# Antibody Fv mutants against the S4 domain of tyrosine–tRNA ligase

The target was the S4 RNA-binding domain of tyrosine–tRNA ligase from Trichormus variabilis, the enzyme that attaches tyrosine to its tRNA.

Target sequence: VKLAYLLGATGLCKSTGEGKRKIQEGGVRLDGDRISDADTIFQQPDELQGRVLQVGKNKFVRLVL

The site combined a helical face (Tyr5, Leu6, Ala9 and Thr10), the stretch from Pro45 to Arg51, and a strand running from Phe60 to Val64, followed by the last residue, Leu65. The binder was an antibody Fv, with its heavy chain (HC) and light chain (LC) each numbered sequentially.

Starting design: VH: QVQLVQSGAEVKKPGSSVKVSCKASGYGFEVFLFSWVRQAPGQGLEYLGYIILVLDLINYNEKFKGRVTITADKSTSTAYMELSSLRSEDTAVYYCARRSIVEIGNRQGEVWGQGTMVTVSS VL: DVVMTQSPLSLPVTLGQPASISCRSSQSLYNSRNGNNLNWFQQRPGQSPRRLIYKASIRDSGVPDRFSGSGSGTDFTLKISRVEAEDVGVYYCMQTLHNPRTFGQGTKLEIK

Computed backbone of the complex, before any changes:
């Protein structure tokens, strides 16, 4: 799954497009670590299990598979 | 108030197939984990597998050796489980259950369907 | 498959008294990101199962606080501090770390 798509699907962003823009702007973190590559892809469940995805200061979700 | 509504009871002959549907209400269908569980009369629970649509992730209990197929249709918010090559020991109530894969902001609640009785007899 | 072993399998309890159900896993259910991957379920007579506890110790939404879970790794316990009539049913543990997910055989709780 693409990170930008996941940002839209989880509701952290309104769309995949907004997700991509937020990554490019430096507003996206996974477990506190900034992600800068707007084309980031996750392929394995253990890359996401239990991790906290964040957009900006105030929007967080934890992924529990 | 979320509900899972499963398709009605079915009576099947050995060797045939059954497809049970599980319709969910609400938005965000892709970020839910849908589980399929069965219970033979008077017996315990047995896990069949799950699907998470947003991750394109499907997991099967290999006990069923490819007889089980789990799918979902985002446009109708419906998950499906199909069991083929039915045997008498497949007689059971089949349940779907749903939970969000997103924890923060909502307590993770799990919702179960009402169950679908599948009877396999000649 | 990971084997989940419950004891006792039958649990008659006097109304208002505590109850305790053990669940043991043939493999560890711990991982560092999610903690203990063990859930508890209740199935009342004639009803669908209901999740009570996830991650070994966290009560699901709407579950009374008389239910508590504890344990780590391979040994887990569900406790009911004061059994009420509505608690009659079968209780299952289930592990969610290893494929396939597997249930214990169930513990039938009844009022004696």
């Amino acid at each position: 799954v693409k990170l930008a798509y996941l940002l839209g699907a989880t509701g952290l962003c309104k769309s995949t497009g907004e997700g991509k823009r937020k990554i490019q702007e430096g507003g996206v973190r996974l477990d506190g670590d900034r992600i800068s590559d707007a084309d980031t892809i996750f392929q394995q469940p253990d890359e996401l299990q239990g991790r906290v995805l964040q957009v900006g200061k105030n929007k967080f979700v934890r992924l529990v598979l | 108030q979320v509900q899972l509504v499963q398709s009605g009871a079915e009576v099947k002959k050995p060797g045939s197939s059954v497809k049970v549907s599980c319709k969910a209400s609400g938005y965000g269908f892709e970020v839910f984990l849908f589980s399929w569980v069965r219970q033979a009369p008077g017996q315990g629970l047995e896990y069949l597998g799950y699907i998470i649509l947003v991750l394109d992730l499907i997991n099967y209990n290999e006990k069923f050796k490819g007889r089980v197929t789990i799918t979902a249709d985002k446009s109708t918010s419906t998950a499906y489980m199909e069991l083929s090559s039915l045997r008498s020991e497949d007689t059971a109530v089949y349940y779907c259950a749903r939970r969000s894969i997103v924890e923060i902001g909502n307590r993770q609640g799990e919702v179960w369907g009402q169950g679908t009785m599948v009877t396999v007899s000649s | 498959d990971v084997v989940m072993t419950q004891s006792p399998l039958s649990l008659p309890v006097t109304l208002g008294q505590p109850a305790s159900i053990s669940c043991r896993s043939s493999q560890s259910l711990y991982n560092s990101r999610n903690g203990n991957n063990l859930n508890w379920f209740q199935q009342r007579p004639g009803q669908s199962p209901r999740r009570l506890i996830y991650k070994a110790s966290i009560r699901d939404s709407g579950v009374p606080d008389r239910f508590s879970g504890s344990g780590s790794g391979t040994d887990f316990t569900l406790k009911i501090s004061r059994v009420e009539a509505e608690d009659v049913g079968v209780y299952y543990c289930m592990q969610t770390l290893h494929n396939p997910r597997t249930f214990g055989q169930g513990t039938k709780l009844e009022i004696k």

All structures and outcomes came from computational prediction, and none was measured experimentally.

## HC p.Leu33His

The HC p.Leu33His mutant ranked higher than the starting design and became the running best. This CDR-H1 position only grazed target Leu65, whether it held leucine or the more polar histidine, so the contacts did not explain the gain.

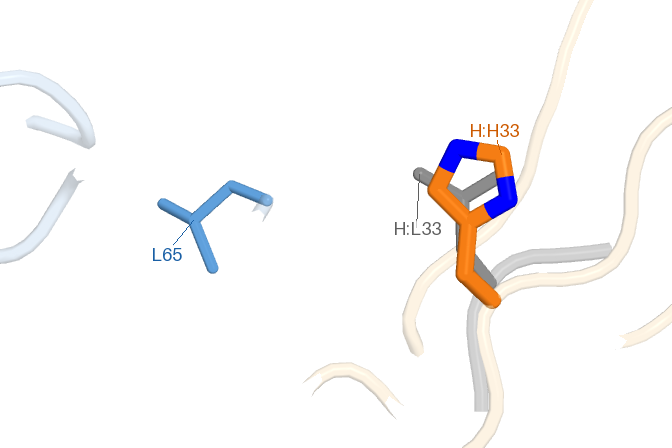
HC p.Leu33His beside target Leu65, with the old side chain in gray, the new one in orange and the target in blue. These views use one predicted model apiece and draw its polar contacts as dashes; the text follows the consensus of the predictions, so the two can differ.

## HC p.Arg99Ile and LC p.Arg33Leu

Combining HC p.Arg99Ile with LC p.Arg33Leu gave a lower rank, and neither was kept. In CDR-H3, HC Arg99 had hydrogen-bonded to the backbone of target Val64 and Leu65, whereas isoleucine made no lasting contact. In CDR-L1, LC Arg33 had bonded to the backbone of target Asp46 and lain against Arg51; leucine rested on target Gln49 instead. Aliphatic side chains cannot donate hydrogen bonds, which plausibly explained the decline, but the cost could not be divided between the mutations.

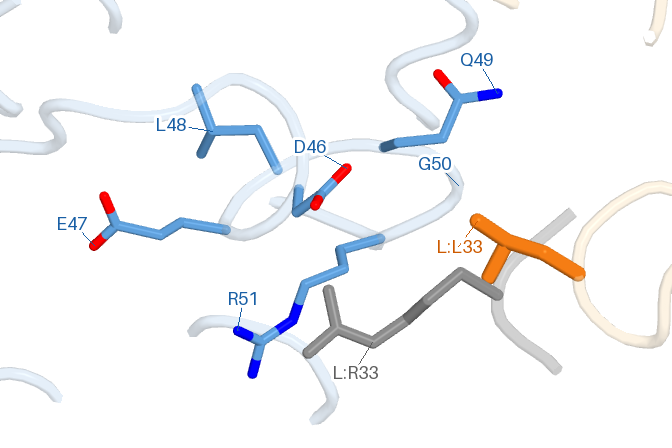
LC p.Arg33Leu with target residues Asp46 to Arg51.

## LC p.Asn34Leu

With LC p.Asn34Leu, the design ranked better, and the mutation was carried forward. Asparagine at this CDR-L1 position had leaned on target Gln49, and leucine extended that contact to Gly50 and Val64. Elsewhere, LC Arg33 gained a hydrogen bond to the backbone of target Gln49, and HC Glu30 settled against target Tyr5. A nonpolar side chain probably suited the surface between target Gly50 and Val64 better than an amide.

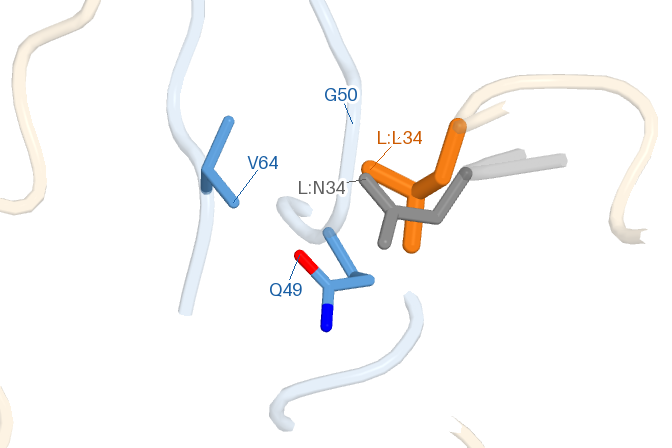
LC p.Asn34Leu with target Gln49, Gly50 and Val64.

## LC p.Arg33Asp and LC p.Leu34Asn

The mutant carrying LC p.Arg33Asp and LC p.Leu34Asn ranked far worse and was discarded. Aspartate lost the arginine's hydrogen bond to target Gln49 and its close contact with Gly50 and Arg51, while asparagine only brushed target Val64. HC Arg99 also stopped packing against target Val64, and LC Arg101 lost its hydrogen bond to target Leu65. Undoing the favorable leucine probably accounted for part of the drop. Any benefit from removing a positive charge near target Arg51 did not offset the losses.

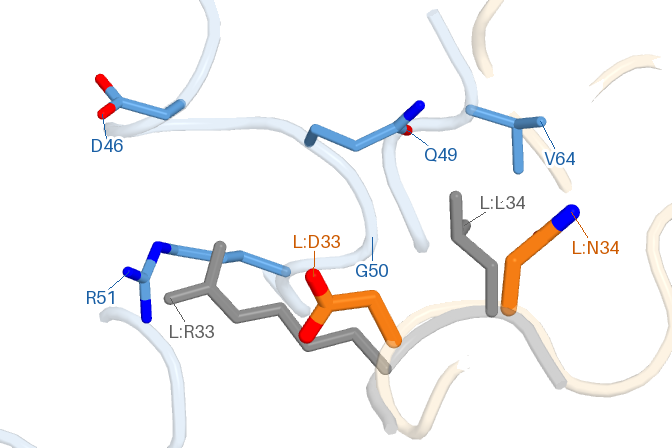
LC p.Arg33Asp and LC p.Leu34Asn with target Asp46, Gln49, Gly50, Arg51 and Val64.

## HC p.Phe32Leu

HC p.Phe32Leu ranked about level with the running best, which stayed in place. Neither the aromatic ring nor the smaller leucine at this CDR-H1 position touched the target consistently. Packing between HC Glu30 and target Tyr5 disappeared at no evident cost.

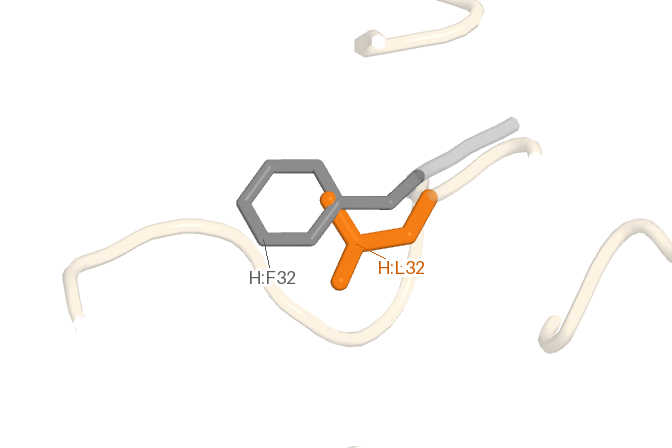
HC p.Phe32Leu, with no target residue near enough to be drawn.

## LC p.Arg101Leu

The rank was essentially unchanged by LC p.Arg101Leu, and the mutation was not adopted. The CDR-L3 arginine had hydrogen-bonded to the backbone of target Leu65, while leucine found no stable partner. HC Glu30 again lost its packing against target Tyr5. The arginine's bond appeared dispensable, perhaps because HC Arg99 also engaged that part of the target backbone.

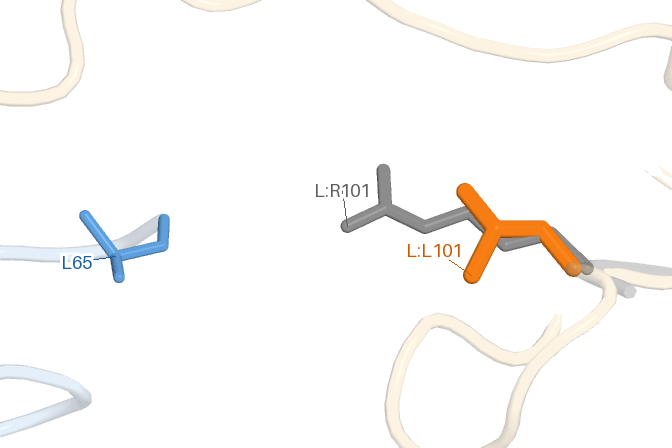
LC p.Arg101Leu with target Leu65.

## HC p.Val102His

Introducing HC p.Val102His produced a mutant that ranked far lower, so valine stayed. This CDR-H3 valine had sat against target Thr10 and Val61, where helix and strand met. Histidine kept those contacts and added a hydrogen bond to the Thr10 backbone, so the contacts alone did not account for the fall. A larger, polar ring may have fitted poorly in a space suited to a compact hydrophobic group.

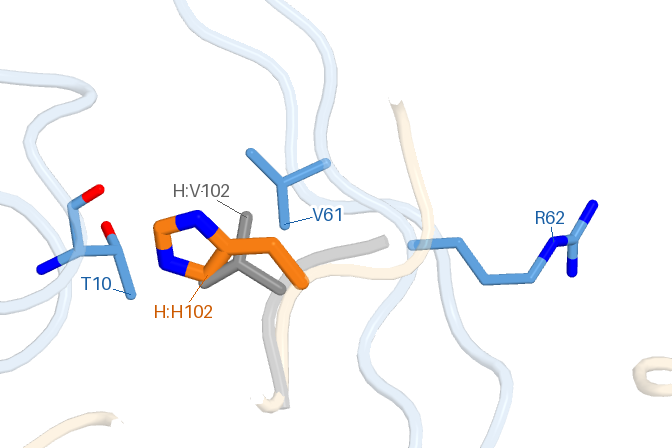
HC p.Val102His with target Thr10, Val61 and Arg62.

## HC p.Ile52Leu

The HC p.Ile52Leu mutant ranked worse and was set aside. Both isomers contacted target Leu65 from CDR-H2, but the surrounding interface changed. HC Leu55 gained contact with target Pro45, while packing was lost between HC Glu30 and target Tyr5, HC Val31 and target Thr10, and HC Val54 and target Leu6. Isoleucine branches close to the backbone, a shape that may have helped seat these neighbors on the target helix.

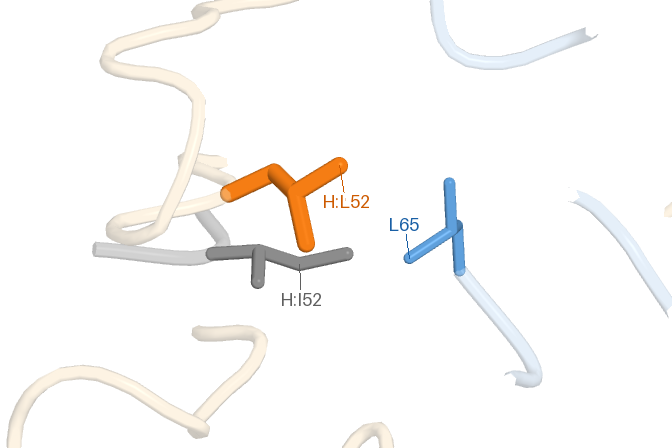
HC p.Ile52Leu with target Leu65.

## LC p.Leu34Trp

LC p.Leu34Trp ranked lower than the running best and was not retained. Tryptophan still met target Val64, but it lay against Arg62 in place of Gln49 and Gly50, and HC Glu30 no longer packed against target Tyr5. The indole was probably too bulky for the space that leucine had filled, suggesting that size mattered here along with hydrophobicity.

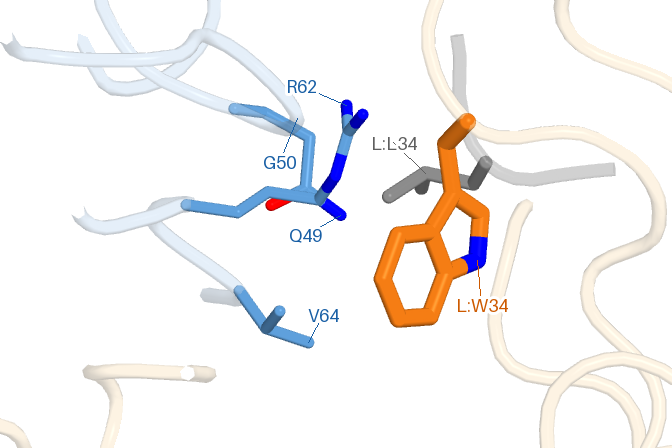
LC p.Leu34Trp with target Gln49, Gly50, Arg62 and Val64.

## HC p.Val54Met and HC p.Arg99Tyr

Together, HC p.Val54Met and HC p.Arg99Tyr ranked worse, leaving the running best unchanged. In CDR-H2, methionine preserved the valine's contacts with target Tyr5 and Leu6 and also reached Ala9. Tyrosine bonded to the backbone of target Leu65 and lay against that residue, but lacked the arginine's hydrogen bond and packing with Val64. HC Ile101 gained packing against target Val64, whereas HC Glu30 and HC Val31 lost theirs against target Tyr5 and Thr10, respectively. As in the earlier pair, removing HC Arg99 accompanied a decline, although neither mutation was tested alone.

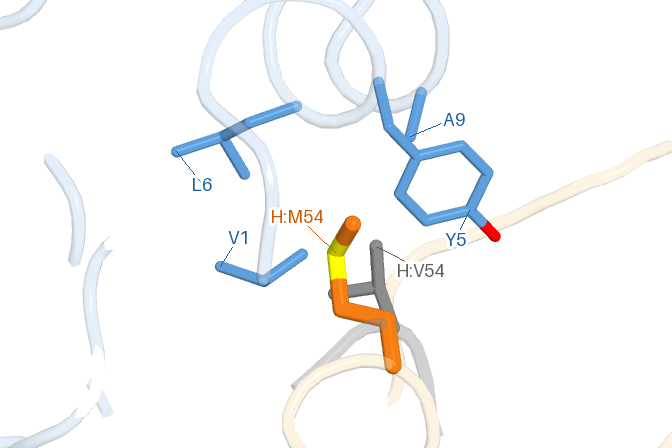
HC p.Val54Met with target Val1, Tyr5, Leu6 and Ala9.

## HC p.Ile101Glu

After HC p.Ile101Glu, the design ranked far worse, and isoleucine was kept. This CDR-H3 residue had formed a backbone-to-backbone hydrogen bond with target Val64 and rested against Leu65. The mutant could not be placed reliably on the target, so its contacts were unknown. A charged carboxylate next to these nonpolar residues would be costly to bury and may have disrupted the backbone pairing.

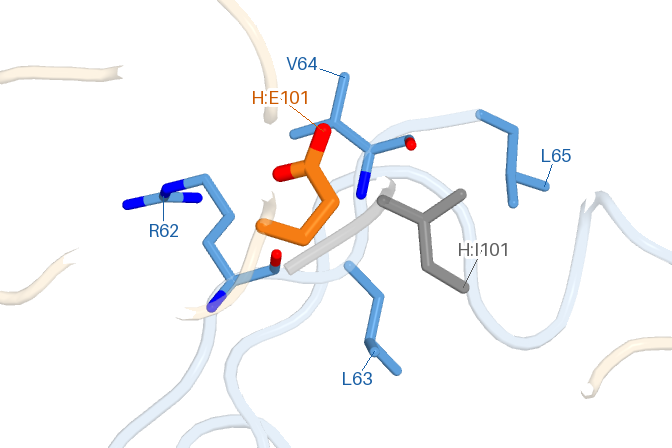
HC p.Ile101Glu with target Arg62, Leu63, Val64 and Leu65.

## HC p.Ile101Arg and LC p.Leu34Asp

Pairing HC p.Ile101Arg with LC p.Leu34Asp led to a far lower rank, and both were dropped. Charged residues replaced the isoleucine beside target Leu65 and the leucine against target Gln49, Gly50 and Val64. No dependable arrangement of the complex emerged. The result was consistent with a preference for nonpolar side chains around the end of the target strand, without showing which mutation cost more.

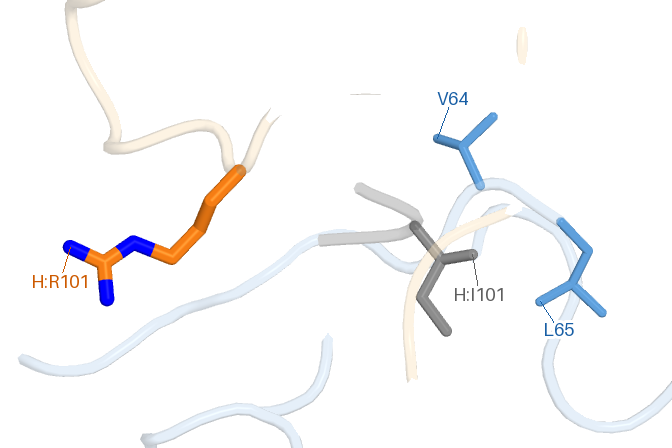
HC p.Ile101Arg with target Val64 and Leu65, the mutant superimposed on the earlier design's pose.

## HC p.Ile104Gln

The HC p.Ile104Gln mutant ranked about the same and did not replace the running best. Isoleucine at this CDR-H3 position had contacted target Val61, whereas glutamine merely skimmed Phe60. That hydrophobic contact seemed to contribute little, since a polar residue served about as well.

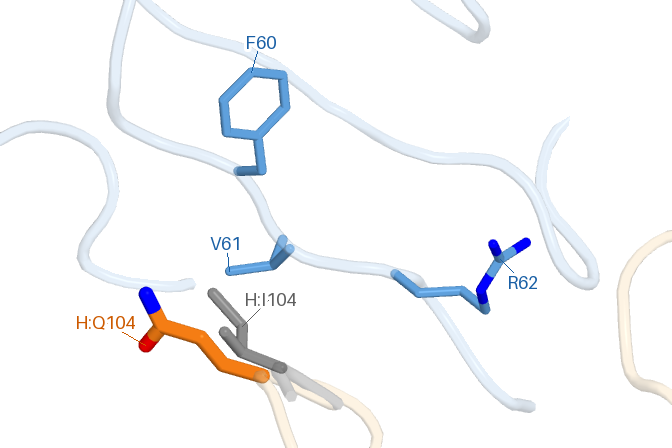
HC p.Ile104Gln with target Phe60, Val61 and Arg62.

## LC p.Leu34Ser

With LC p.Leu34Ser, the design ranked lower, so leucine remained. Serine held the contact with target Gln49 but not those with Gly50 and Val64. The hydrogen bond from LC Arg33 to target Gln49 also went, as did the packing of HC Glu30 against target Tyr5. Like asparagine, serine was probably too small and polar to cover this patch.

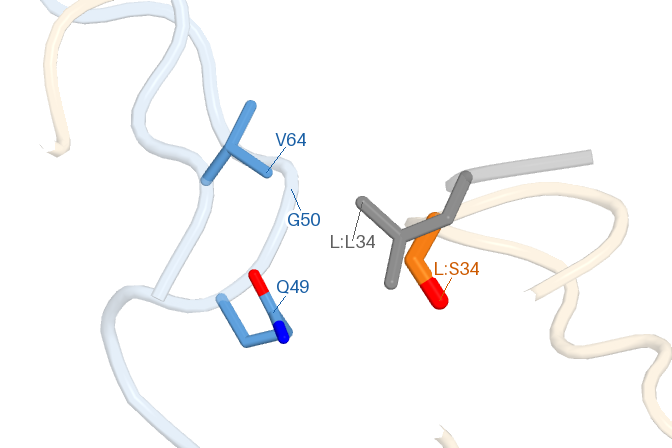
LC p.Leu34Ser with target Gln49, Gly50 and Val64.

## HC p.Ile52Met

HC p.Ile52Met ranked far worse and was not carried forward. Methionine still reached target Leu65, but HC Leu55 lost its contact with that residue, and HC Glu30 and HC Val31 ceased to pack against target Tyr5 and Thr10. Taken with the leucine mutant, this suggested that the position favored the stiff, beta-branched shape of isoleucine over other hydrophobic side chains of similar size.

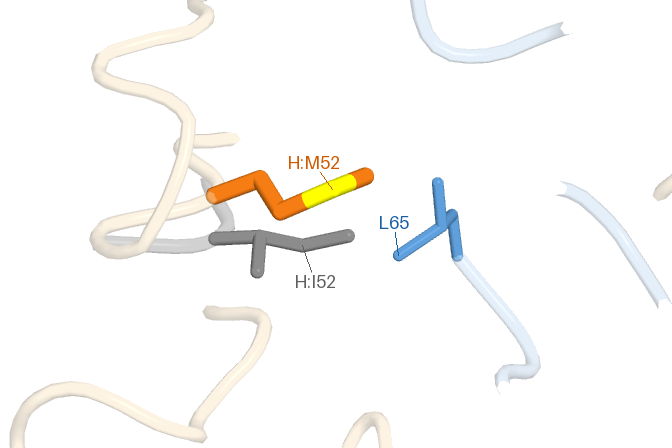
HC p.Ile52Met with target Leu65.

## HC p.Gln108Tyr

Introducing HC p.Gln108Tyr made no appreciable difference to the rank, and glutamine was retained. Either residue at this CDR-H3 position made only glancing contact with target Val64, so the aromatic ring apparently found no useful new surface.

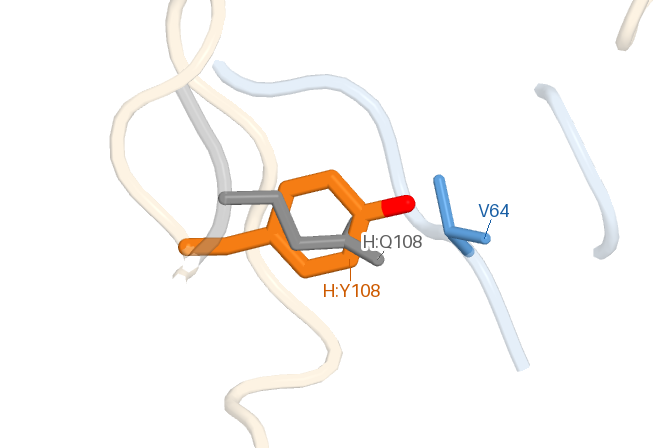
HC p.Gln108Tyr with target Val64.

## HC p.Phe32Leu and LC p.Asn31His

The mutant combining HC p.Phe32Leu and LC p.Asn31His ranked higher and became the running best. HC position 32 again had no persistent contact with the target. In CDR-L1, histidine lightly touched target Gln49, where asparagine had made no regular contact, and HC Glu30 lost its packing against target Tyr5. Because HC p.Phe32Leu alone had been neutral, the gain probably came from the histidine or from the combination. The contacts offered little explanation for it.

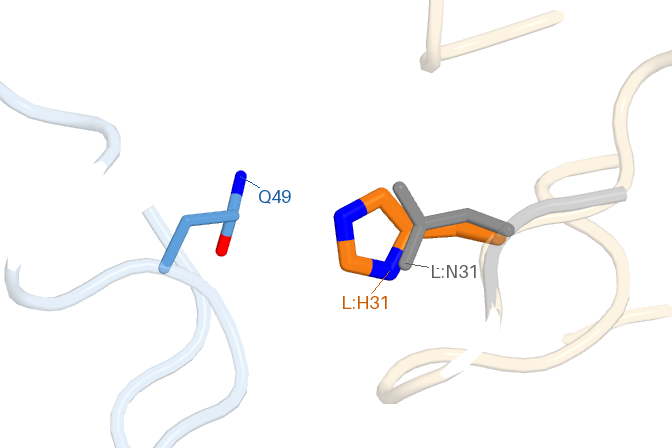
LC p.Asn31His with target Gln49.

## The final design and the target's preferences

The best design overall carried HC p.Phe32Leu, HC p.Leu33His, LC p.Asn31His and LC p.Asn34Leu. It ranked far higher than the starting design, and its interface was predicted with confidence.

Final design: VH: QVQLVQSGAEVKKPGSSVKVSCKASGYGFEVLHFSWVRQAPGQGLEYLGYIILVLDLINYNEKFKGRVTITADKSTSTAYMELSSLRSEDTAVYYCARRSIVEIGNRQGEVWGQGTMVTVSS VL: DVVMTQSPLSLPVTLGQPASISCRSSQSLYHSRLGNNLNWFQQRPGQSPRRLIYKASIRDSGVPDRFSGSGSGTDFTLKISRVEAEDVGVYYCMQTLHNPRTFGQGTKLEIK

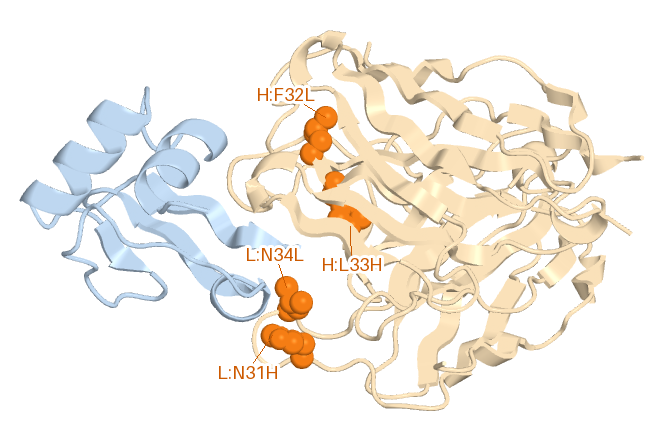
The final complex, with the target in pale blue, the binder in pale orange and the side chains that differ from the start as orange spheres.

The predictions favored a binder whose CDR-H3 paired with the target's last strand, through backbone hydrogen bonds from HC Ile101 to target Val64 and from HC Glu103 to target Arg62, the latter pair also forming a salt bridge. Around this pairing, they favored nonpolar side chains of particular shapes: isoleucine at HC 101, compact valine at HC 102, beta-branched isoleucine at HC 52 and medium-sized leucine at LC 34. HC Glu30, HC Val31 and HC Val54 covered the target helix, although their separate contributions were not tested. Arginines that bonded to the target backbone from HC 99 and LC 33 appeared worth keeping, on evidence from paired mutations only.

HC 32, HC 104, HC 108 and LC 101 tolerated the replacements tried. The changes to avoid, according to the predictions, were a charge at HC 101, a larger polar ring at HC 102, leucine or methionine at HC 52, and either a small polar residue or a bulky aromatic one at LC 34.